Target, a sigma-70 family RNA polymerase sigma factor from Bacillota: MDIDLKIIEGVRNKNADAKKELISLTREYLVQTIYKRYIGLEEKEINDILQATYTYAFMNMDKLIDDANFKKWITVLLNKQLREYMRAKENSGVTTALRELPQYRQSDVDDCLNDMPENQKTVTIMHCLGKLKQKDIANRLKMSEEGVARLLKSGKQKVKDVLDKK

Starting design, a 67-residue minibinder: SEIKRKIIEALEKVDRQAGFLSSLELMKKVNALVNQARRSDELTDEEKIEIAQRAQSIILKVEFAND

Computed backbone of the complex, before any changes:
């Protein structure tokens, strides 16, 4: 979902309503990004990480070179805040194995993707992770839409089968 | 342990609801179950790890869901 550039400009001009609207448009996406990377965080922890991310972003809008890249830019900031938060928790001696384990299952997904034939791997990544529509993938790779759909269906199933195994 | 079994069953129920929940609703439910496991005094570290791995698999499958 693209963010209206007028909202970004309002944030640059320190408009409070523009800041509130930007948060409203992006908060769910950032929360989902947190859950994909770390699970088992308390709601207060998630809120603190988000607040730190937005505070830094709003104070550093001059470092955003192209307003059209705002969503990507703030996601980079969020991931930095997450890493710093997790490092601080480890250094304090407060750690749970639950928050460090998301990496293991991602490795299983990566291995599954890398074991696919190259065309199947490319189609699966472009659609599932890159969010490209099947028609656009077919045009880019000079493949039929039917061929893309077949590769995608099989690639998705391979990943789901790996994740359903213990 | 009985507590591990109940949490795993709840995770499997959430997993079956994946086609009917938004991604955020699913992730919130999964996160709440992981927090329940983390807070338990009755689970071993190995049991908590198993629950977290199951939870992570559910969240990662969201990106490979059927269209």
């Amino acid at each position: 979902m693209d963010i209206d550039l007028k909202i970004i400009e309002g944030v640059r001009n320190k408009n409070a309503d523009a800041k509130k609207e930007l948060i409203s448009l992006t908060r769910e996406y950032l929360v989902q990004t947190i859950y994909k990377r770390y699970i088992g965080l308390e709601e207060k922890e998630i809120n603190d990480i988000l607040q730190a991310t937005y505070t830094y972003a709003f104070m550093n809008m001059d470092k955003l070179i192209d307003d059209a890249n705002f969503k990507k830019w703030i996601t980079v900031l969020l991931n930095k805040q997450l890493r710093e938060y997790m490092r601080a928790k480890e250094n304090s001696g407060v750690t749970t194995a639950l928050r460090e384990l998301p990496q293991y299952r991602q490795s299983d997904v990566d291995d599954c993707l890398n074991d696919m034939p190259e065309n199947q791997k490319t189609v699966t990544i472009m659609h599932c992770l890159g969010k490209l529509k099947q028609k656009d993938i077919a045009n880019r790779l000079k493949m039929s839409e039917e061929g893309v759909a077949r590769l995608l269906k099989s690639g998705k199933q391979k990943v789901k089968d790996v994740l359903d195994k213990k | 342990s009985e507590i591990k079994r109940k949490i795993i069953e709840a995770l499997e129920k959430v997993d079956r609801q994946a086609g009917f929940l938004s991604s955020l609703e699913l992730m919130k439910k999964v996160n709440a179950l992981v927090n329940q496991a983390r807070r338990s005094d009755e689970l071993t570290d190995e049991e908590k790890i198993e629950i977290a791995q199951r939870a992570q698999s559910i969240i990662l499958k969201v990106e490979f869901a059927n269209d």

The binder meets the site mainly through two helices. Helix 2 lies along target Gln32, Tyr35 and Lys36 and the loop from Ile39 to Glu42. Helix 3 runs past target Leu98, Arg105 and Leu163 to a largely nonpolar patch formed by Val109, Thr124, Cys128 and Val159.

All structures and binding changes here are computational predictions, not observations. Each mutant is made from and compared with the reference, the best design so far, which is initially the starting design.

## Mutant 1

Does the binder gain or lose predicted affinity on changing asparagine 31 to leucine and valine 34 to alanine?

Prediction: It loses a great deal of affinity.

Binder Asn31 rests against target Tyr35 and hydrogen-bonds to the backbone of Gly40 and Leu41. A leucine side chain cannot make these bonds. The binder shifts, putting Leu31 against target Val94, Ala97 and Leu98, while position 34 leaves target Ile39 and Gly40 and only grazes Leu101. Losing a polar anchor may explain the move, though either replacement could contribute.

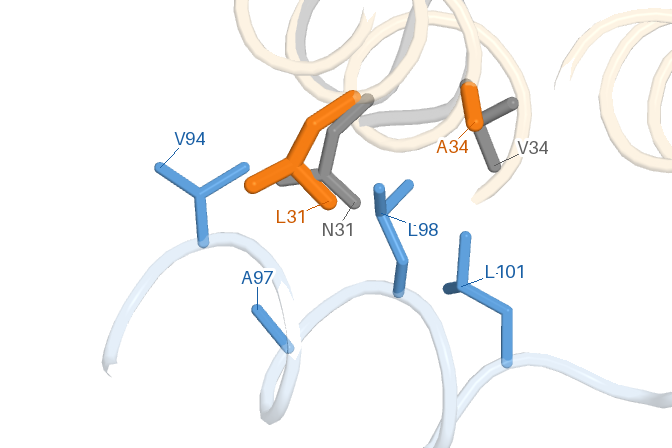
Asparagine 31 to leucine and valine 34 to alanine near target Val94, Ala97, Leu98 and Leu101, with the old binder overlaid on the new pose (old side chains gray, new orange, target residues blue). Dashes in these pictures mark polar contacts in a single prediction; only those that persist from model to model count as bonds in the text.

## Mutant 2

Would changing asparagine 31 to aspartate and glutamate 50 to alanine make modelled binding better or worse?

Prediction: Worse than the reference.

Binder Asp31 keeps the hydrogen bond to target Gly40 but loses the one to Leu41. Aspartate resembles asparagine in shape but lacks its hydrogen-bond donor, which may matter beside exposed backbone. Binder Asn35 and Arg38 also lose bonds to this loop. Binder Glu50 has only a marginal contact with target Lys166 to give up.

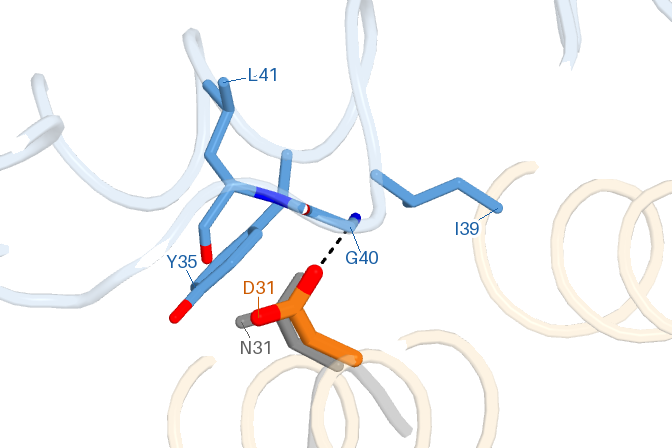
Asparagine 31 to aspartate, with target Tyr35, Gly40 and Leu41.

## Mutant 3

Is a mutant changing arginine 39 to glutamine and glutamate 63 to threonine expected to at least match the reference?

Prediction: No, it falls short.

Two salt bridges disappear: binder Arg39 with target Glu42, and binder Glu63 with target Lys36. Gln39 hardly reaches its old partner, and the shorter Thr63 touches target Cys128 instead of Lys36 and Leu129. Poorer charge pairing is a likely cause.

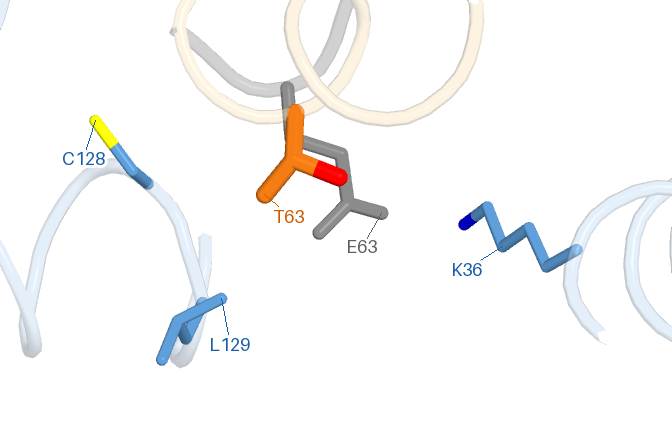
Glutamate 63 to threonine, with target Lys36, Cys128 and Leu129.

## Mutant 4

Is the binder improved by changing glutamate 63 to methionine and asparagine 66 to aspartate?

Prediction: It appears not; binding worsens.

Binder Met63 still lies against target Lys36 but cannot pair with its charge. Binder Asp66 forms a salt bridge with target Lys160 in place of a hydrogen bond. This new pair in the binder's tail apparently does not make up for the one lost on helix 3.

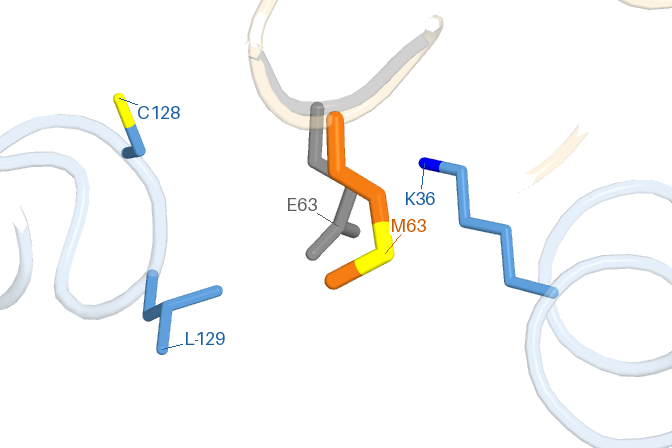
Glutamate 63 to methionine, with target Lys36, Cys128 and Leu129.

## Mutant 5

Does changing lysine 28 to histidine and serine 57 to threonine sacrifice computed binding strength?

Prediction: No, strength improves.

Binder His28 hydrogen-bonds to target Tyr35, which lysine only rests against. Binder Thr57 stays on target Leu163 but gives up serine's hydrogen bonds to that residue and Arg105. Binder Arg38 and Arg39 also lose their salt bridges to target Glu42. The histidine bond may help, but these mixed changes do not clearly explain the gain. Both replacements carry forward into the new reference.

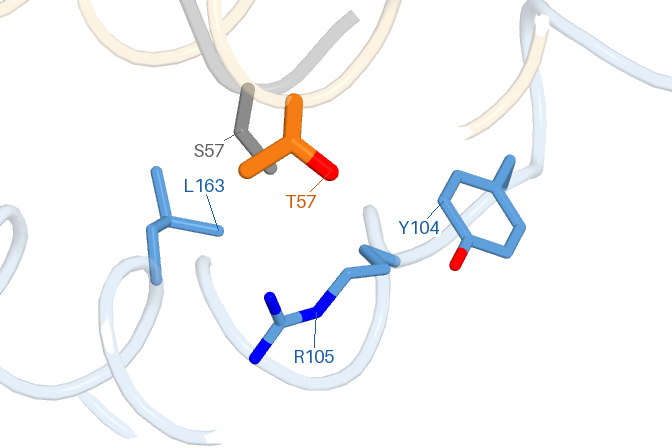
Serine 57 to threonine, with target Tyr104, Arg105 and Leu163.

## Mutant 6

Which better describes the mutant changing leucine 60 to glycine and lysine 61 to tyrosine: a stronger predicted binder than the reference, or a weaker one?

Prediction: A much weaker one.

In the reference, binder Leu60 contacts target Arg105 and Leu163, and binder Lys61 pairs with target Asp164. The mutant cannot be placed reliably, so its contacts are unknown. Glycine removes a packing side chain and tends to destabilize helices, while tyrosine removes a charge. Either could be costly.

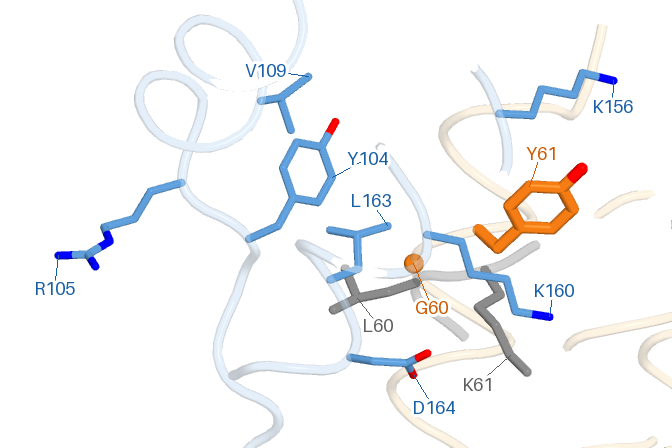
Leucine 60 to glycine and lysine 61 to tyrosine, with target Arg105, Leu163 and Asp164.

## Mutant 7

Is computed affinity gained or lost by changing asparagine 31 to histidine and arginine 39 to tyrosine?

Prediction: Affinity falls sharply.

Binder His31 hydrogen-bonds to the backbone of target Tyr35 instead of Gly40 and Leu41. Binder Tyr39 gains a hydrogen bond to target Glu42, which arginine scarcely touches in this reference. As with leucine and aspartate at position 31, the result suggests that asparagine's pair of loop bonds is hard to replace.

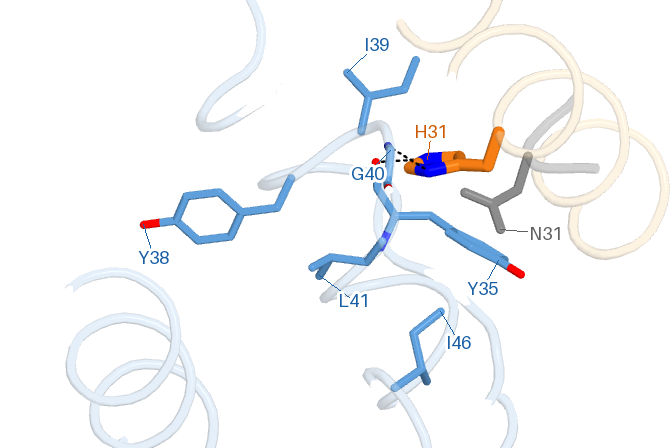
Asparagine 31 to histidine, with target Tyr35, Ile39, Gly40 and Leu41.

## Mutant 8

Would a mutant changing glutamate 63 to leucine and phenylalanine 64 to aspartate be expected to bind better or worse?

Prediction: Far worse than the reference.

Binder Glu63 pairs with target Lys36 and Lys131 in the reference, and binder Phe64 sits among target Val109, Thr124, Cys128 and Val159. No dependable pose emerges for the mutant. The chemistry is probably mismatched twice: a nonpolar residue is offered to the lysines, and a charge to the nonpolar patch.

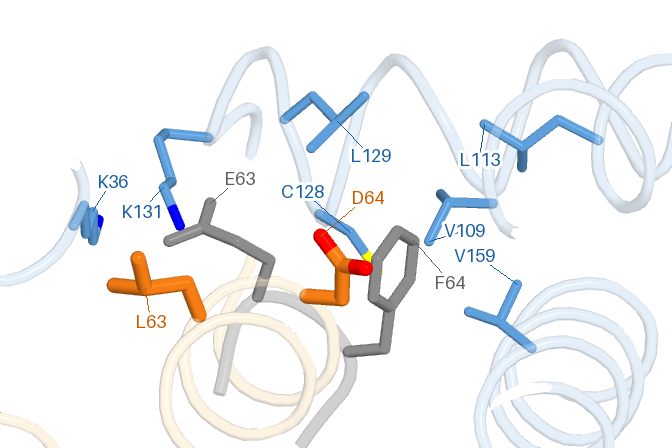
Glutamate 63 to leucine and phenylalanine 64 to aspartate, overlaid on the reference pose near target Lys36, Val109, Cys128 and Lys131.

## Mutant 9

With the reference as the bar, does a mutant changing arginine 38 to glutamine and leucine 60 to lysine clear it?

Prediction: No, it falls far short.

The binder changes position. Its Gln38 lacks arginine's hydrogen bond to target Gly40 and contact with Leu98. Its Lys60 finds no stable partner, whereas leucine lies against target Arg105 and Leu163. A positive charge plausibly suits neither of those neighbours, one positive and the other nonpolar.

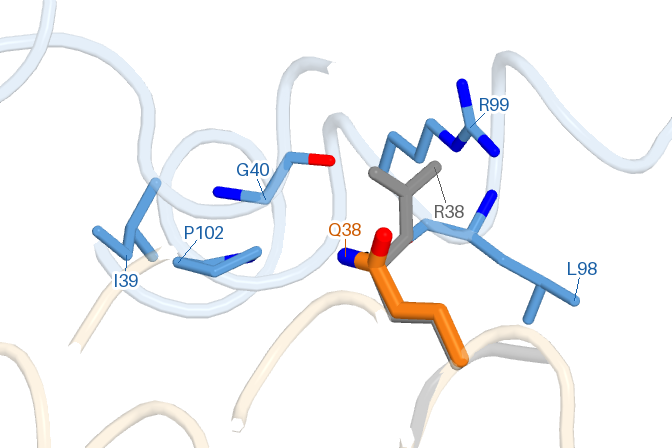
Arginine 38 to glutamine near target Ile39, Gly40 and Leu98, with the old binder overlaid on the new pose.

## Mutant 10

Does changing valine 34 to alanine and leucine 60 to methionine improve the binder?

Prediction: It appears so.

Binder Ala34 touches target Ile39 rather than Gly40, and binder Asn35 moves its hydrogen bond from the backbone of target Leu41 to that of Gly40. Binder Met60 keeps leucine's contacts with target Arg105 and Leu163. A smaller residue by the loop and a more flexible nonpolar one on helix 3 may fit better, though their effects cannot be separated. Alanine's presence here hints that Leu31 is the larger problem in mutant 1. This mutant, with both replacements, becomes the reference.

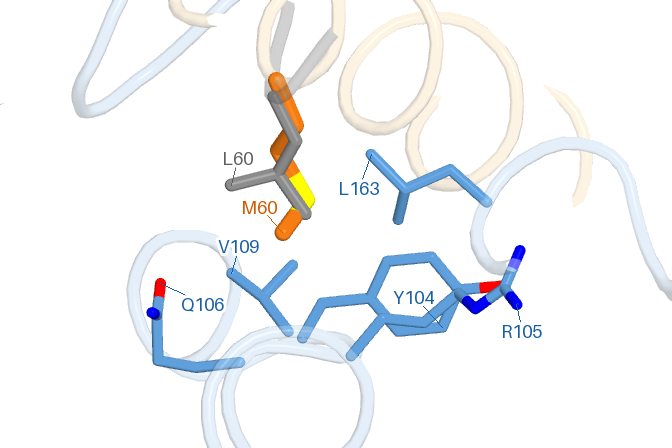
Leucine 60 to methionine, with target Arg105, Val109 and Leu163.

## Mutant 11

Is predicted binding strength sacrificed by changing methionine 27 to arginine and asparagine 35 to aspartate?

Prediction: Yes, a great deal of it.

In the reference, binder Met27 lies across target Gln32, Tyr35 and Lys36, while binder Asn35 bonds to target Gly40 and touches Glu42. The mutant's placement is uncertain. Repulsion is one possible reason, since the arginine would sit near target Lys36 and the aspartate near target Glu42.

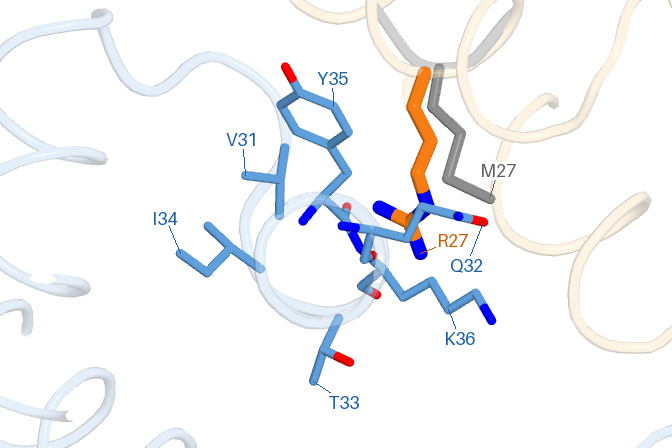
Methionine 27 to arginine, overlaid on the reference pose near target Gln32, Tyr35 and Lys36.

## Mutant 12

Does changing valine 30 to isoleucine and methionine 60 to lysine give a stronger or a weaker modelled binder?

Prediction: A far weaker one.

Binder Val30 touches target Ile39 in the reference, and binder Met60 touches target Arg105 and Leu163. The mutant has no trustworthy pose to compare. Isoleucine adds just one carbon, though crowding remains possible. Suspicion falls more on Lys60, which also accompanies the large predicted loss in mutant 9.

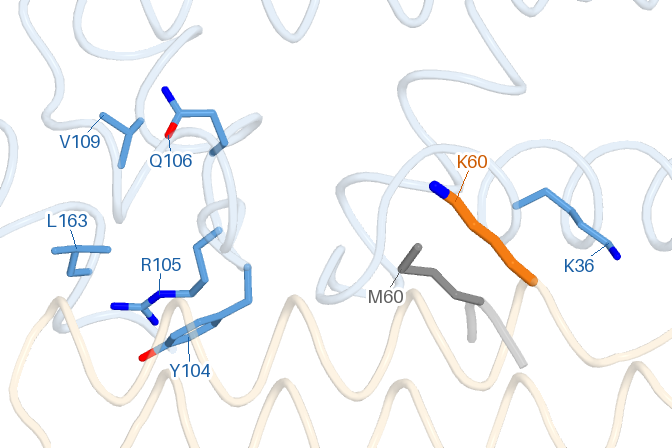
Methionine 60 to lysine, with target Arg105, Val109 and Leu163.

## Mutant 13

Does expected affinity rise or fall on changing lysine 48 to proline and phenylalanine 64 to leucine?

Prediction: It falls steeply.

In the reference, binder Lys48 contacts target Val94, and binder Phe64 covers the nonpolar patch and target Lys156. The mutant settles into no convincing arrangement. Proline lacks the backbone hydrogen-bond donor that a helix uses and may distort helix 3, while leucine offers less surface than phenylalanine. Either could be responsible.

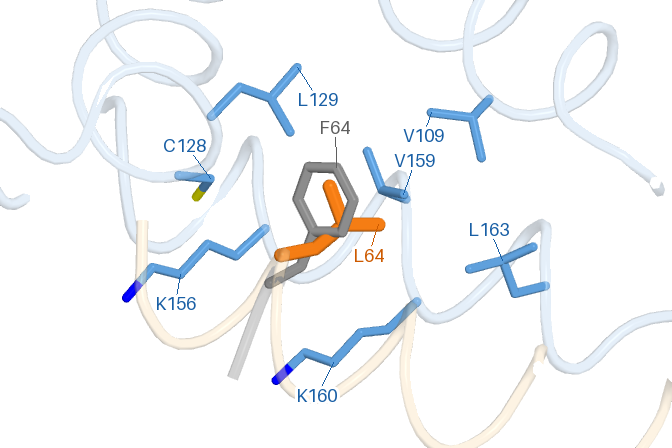
Phenylalanine 64 to leucine, overlaid on the reference pose near target Val109, Cys128 and Val159.

## Mutant 14

Would computed binding be better or worse after changing glutamine 53 to tyrosine and aspartate 67 to tyrosine?

Prediction: Much worse than the reference.

Binder Tyr53 keeps glutamine's contact with target Tyr104, adds Leu101 and hydrogen-bonds to Arg105. Binder Tyr67, however, makes no lasting contact, whereas aspartate hydrogen-bonds to target His127 and pairs with Lys156. Releasing this polar attachment at the tail may outweigh the added packing.

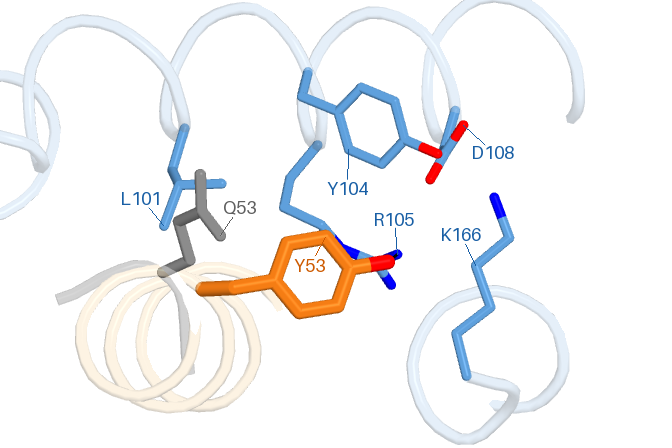
Glutamine 53 to tyrosine, with target Leu101, Tyr104 and Arg105.

## Mutant 15

Is the design at least as good as the reference after changing glutamine 56 to serine and alanine 65 to arginine?

Prediction: No, it falls short.

Binder Ser56 stays against target Leu101 but trades Tyr104 for Pro102. Binder Arg65 keeps the hydrogen bond to target Lys156, which uses the binder's backbone, and its long side chain adds no contact. Serine's shorter reach may matter, but the contacts offer no clear explanation.

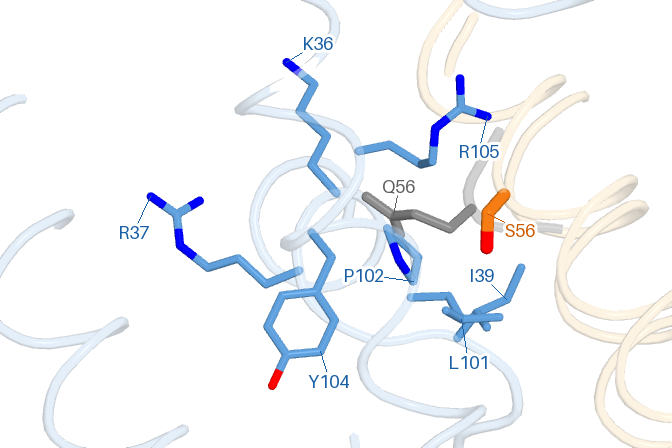
Glutamine 56 to serine, with target Leu101, Pro102 and Tyr104.

## Mutant 16

Is the binder improved by changing lysine 61 to phenylalanine and glutamate 63 to arginine?

Prediction: It appears not; binding worsens greatly.

The salt bridges from binder Lys61 to target Asp164 and from binder Glu63 to target Lys36 and Lys131 vanish, and the binder moves. Its Phe61 meets target Cys128, Lys156, Val159 and Lys160, while its Arg63 bonds to the backbone of target Lys36 and Pro102. The original charge pairs may help hold helix 3 in register.

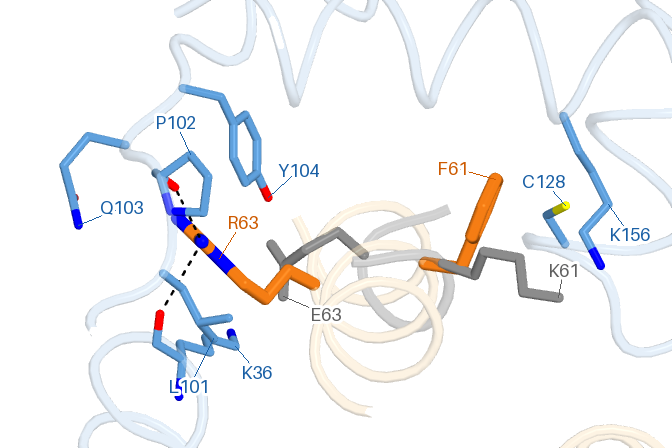
Lysine 61 to phenylalanine and glutamate 63 to arginine near target Lys36, Pro102, Cys128 and Lys156, with the old binder overlaid on the new pose.

## Mutant 17

Does changing aspartate 45 to asparagine and phenylalanine 64 to leucine sacrifice modelled binding strength?

Prediction: Yes, strength drops severely.

Binder Leu64 still reaches target Cys128 and Val159 but misses Val109, Thr124 and Lys156, all of which phenylalanine touches. Binder Asn45 loses aspartate's contact with target Val94. With no proline involved this time, the result strengthens the inference that leucine is too small for the patch, although it is again not tested alone.

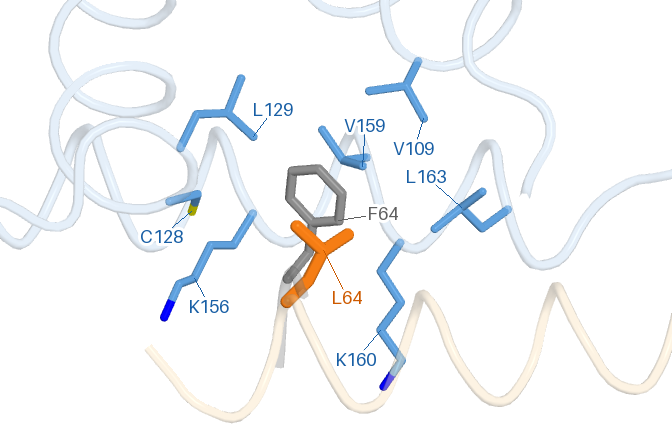
Phenylalanine 64 to leucine, with target Val109, Cys128, Lys156 and Val159.

## Mutant 18

Which is expected from changing histidine 28 to tyrosine and alanine 34 to leucine: a stronger binder or a weaker one?

Prediction: A much weaker one.

In the reference, binder His28 both touches and hydrogen-bonds to target Tyr35, and binder Ala34 sits against target Ile39. Both replacements add bulk and might keep helix 2 from seating closely, but the mutant's pose is too uncertain to confirm this.

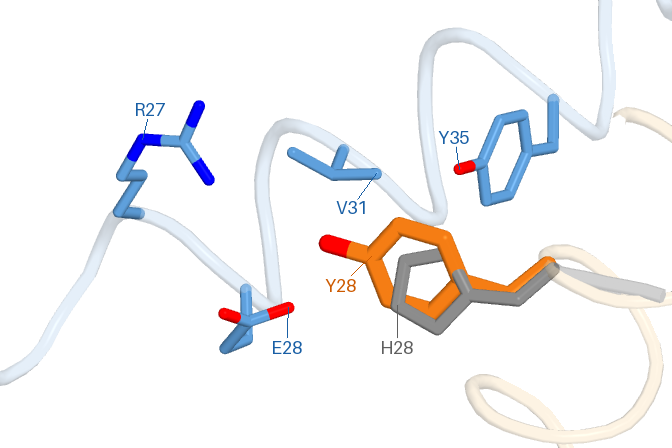
Histidine 28 to tyrosine, overlaid on the reference pose near target Val31 and Tyr35.

## Mutant 19

Does the binder gain or lose predicted affinity on changing leucine 24 to phenylalanine and methionine 27 to phenylalanine?

Prediction: It loses affinity by a wide margin.

Binder Phe24 keeps contact with target Glu28 and Gln32 and adds Val31. Binder Phe27 retains target Gln32, Tyr35 and Lys36. These local contacts do not explain the loss. Farther away, binder Asn35 parts from target Glu42 and binder Asp45 from target Val94, so the rigid rings may disturb the wider fit.

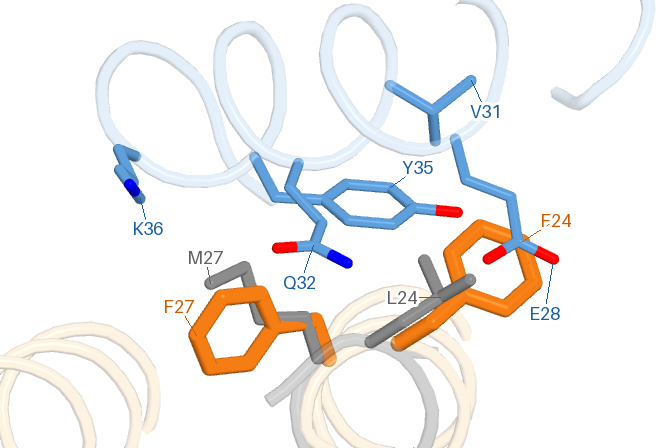
Leucine 24 and methionine 27 to phenylalanine, with target Glu28, Val31, Gln32, Tyr35 and Lys36.

## What the predictions favor

The best design overall is mutant 10. It changes lysine 28 to histidine, valine 34 to alanine, serine 57 to threonine and leucine 60 to methionine. It is predicted to bind better than the starting design, with a confidently modelled interface.

Final sequence: SEIKRKIIEALEKVDRQAGFLSSLELMHKVNALANQARRSDELTDEEKIEIAQRAQTIIMKVEFAND

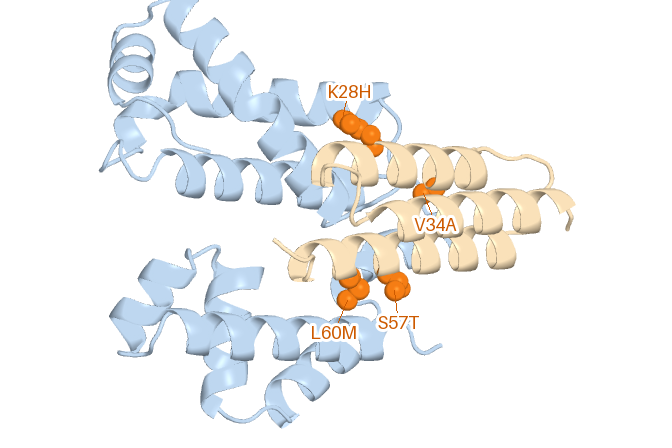
The final complex, with the target pale blue, the binder pale orange and side chains that differ from the start as orange spheres.

Because every mutant carries two replacements, preferences at single positions are inferences. On binder helix 2, the predictions favor Asn31 and Asn35, neutral amides that bond to the backbone of the target loop around Gly40, supported by binder Arg38. They also favor histidine at 28 beside target Tyr35, a small residue at 34, and leucine and methionine over a pair of aromatic rings at 24 and 27.

On binder helix 3, they favor phenylalanine at 64 to cover the nonpolar patch, and methionine or leucine at 60 against target Arg105 and Leu163. Complementary charges surround this packing: binder Lys61 with target Asp164, binder Glu63 with target Lys36 and Lys131, and the tail's Asp67 with target Lys156.

The predictions argue against replacing binder Asn31 or Glu63, putting lysine or glycine at 60, shrinking or charging position 64, placing proline in helix 3, and trading established polar bonds for extra bulk.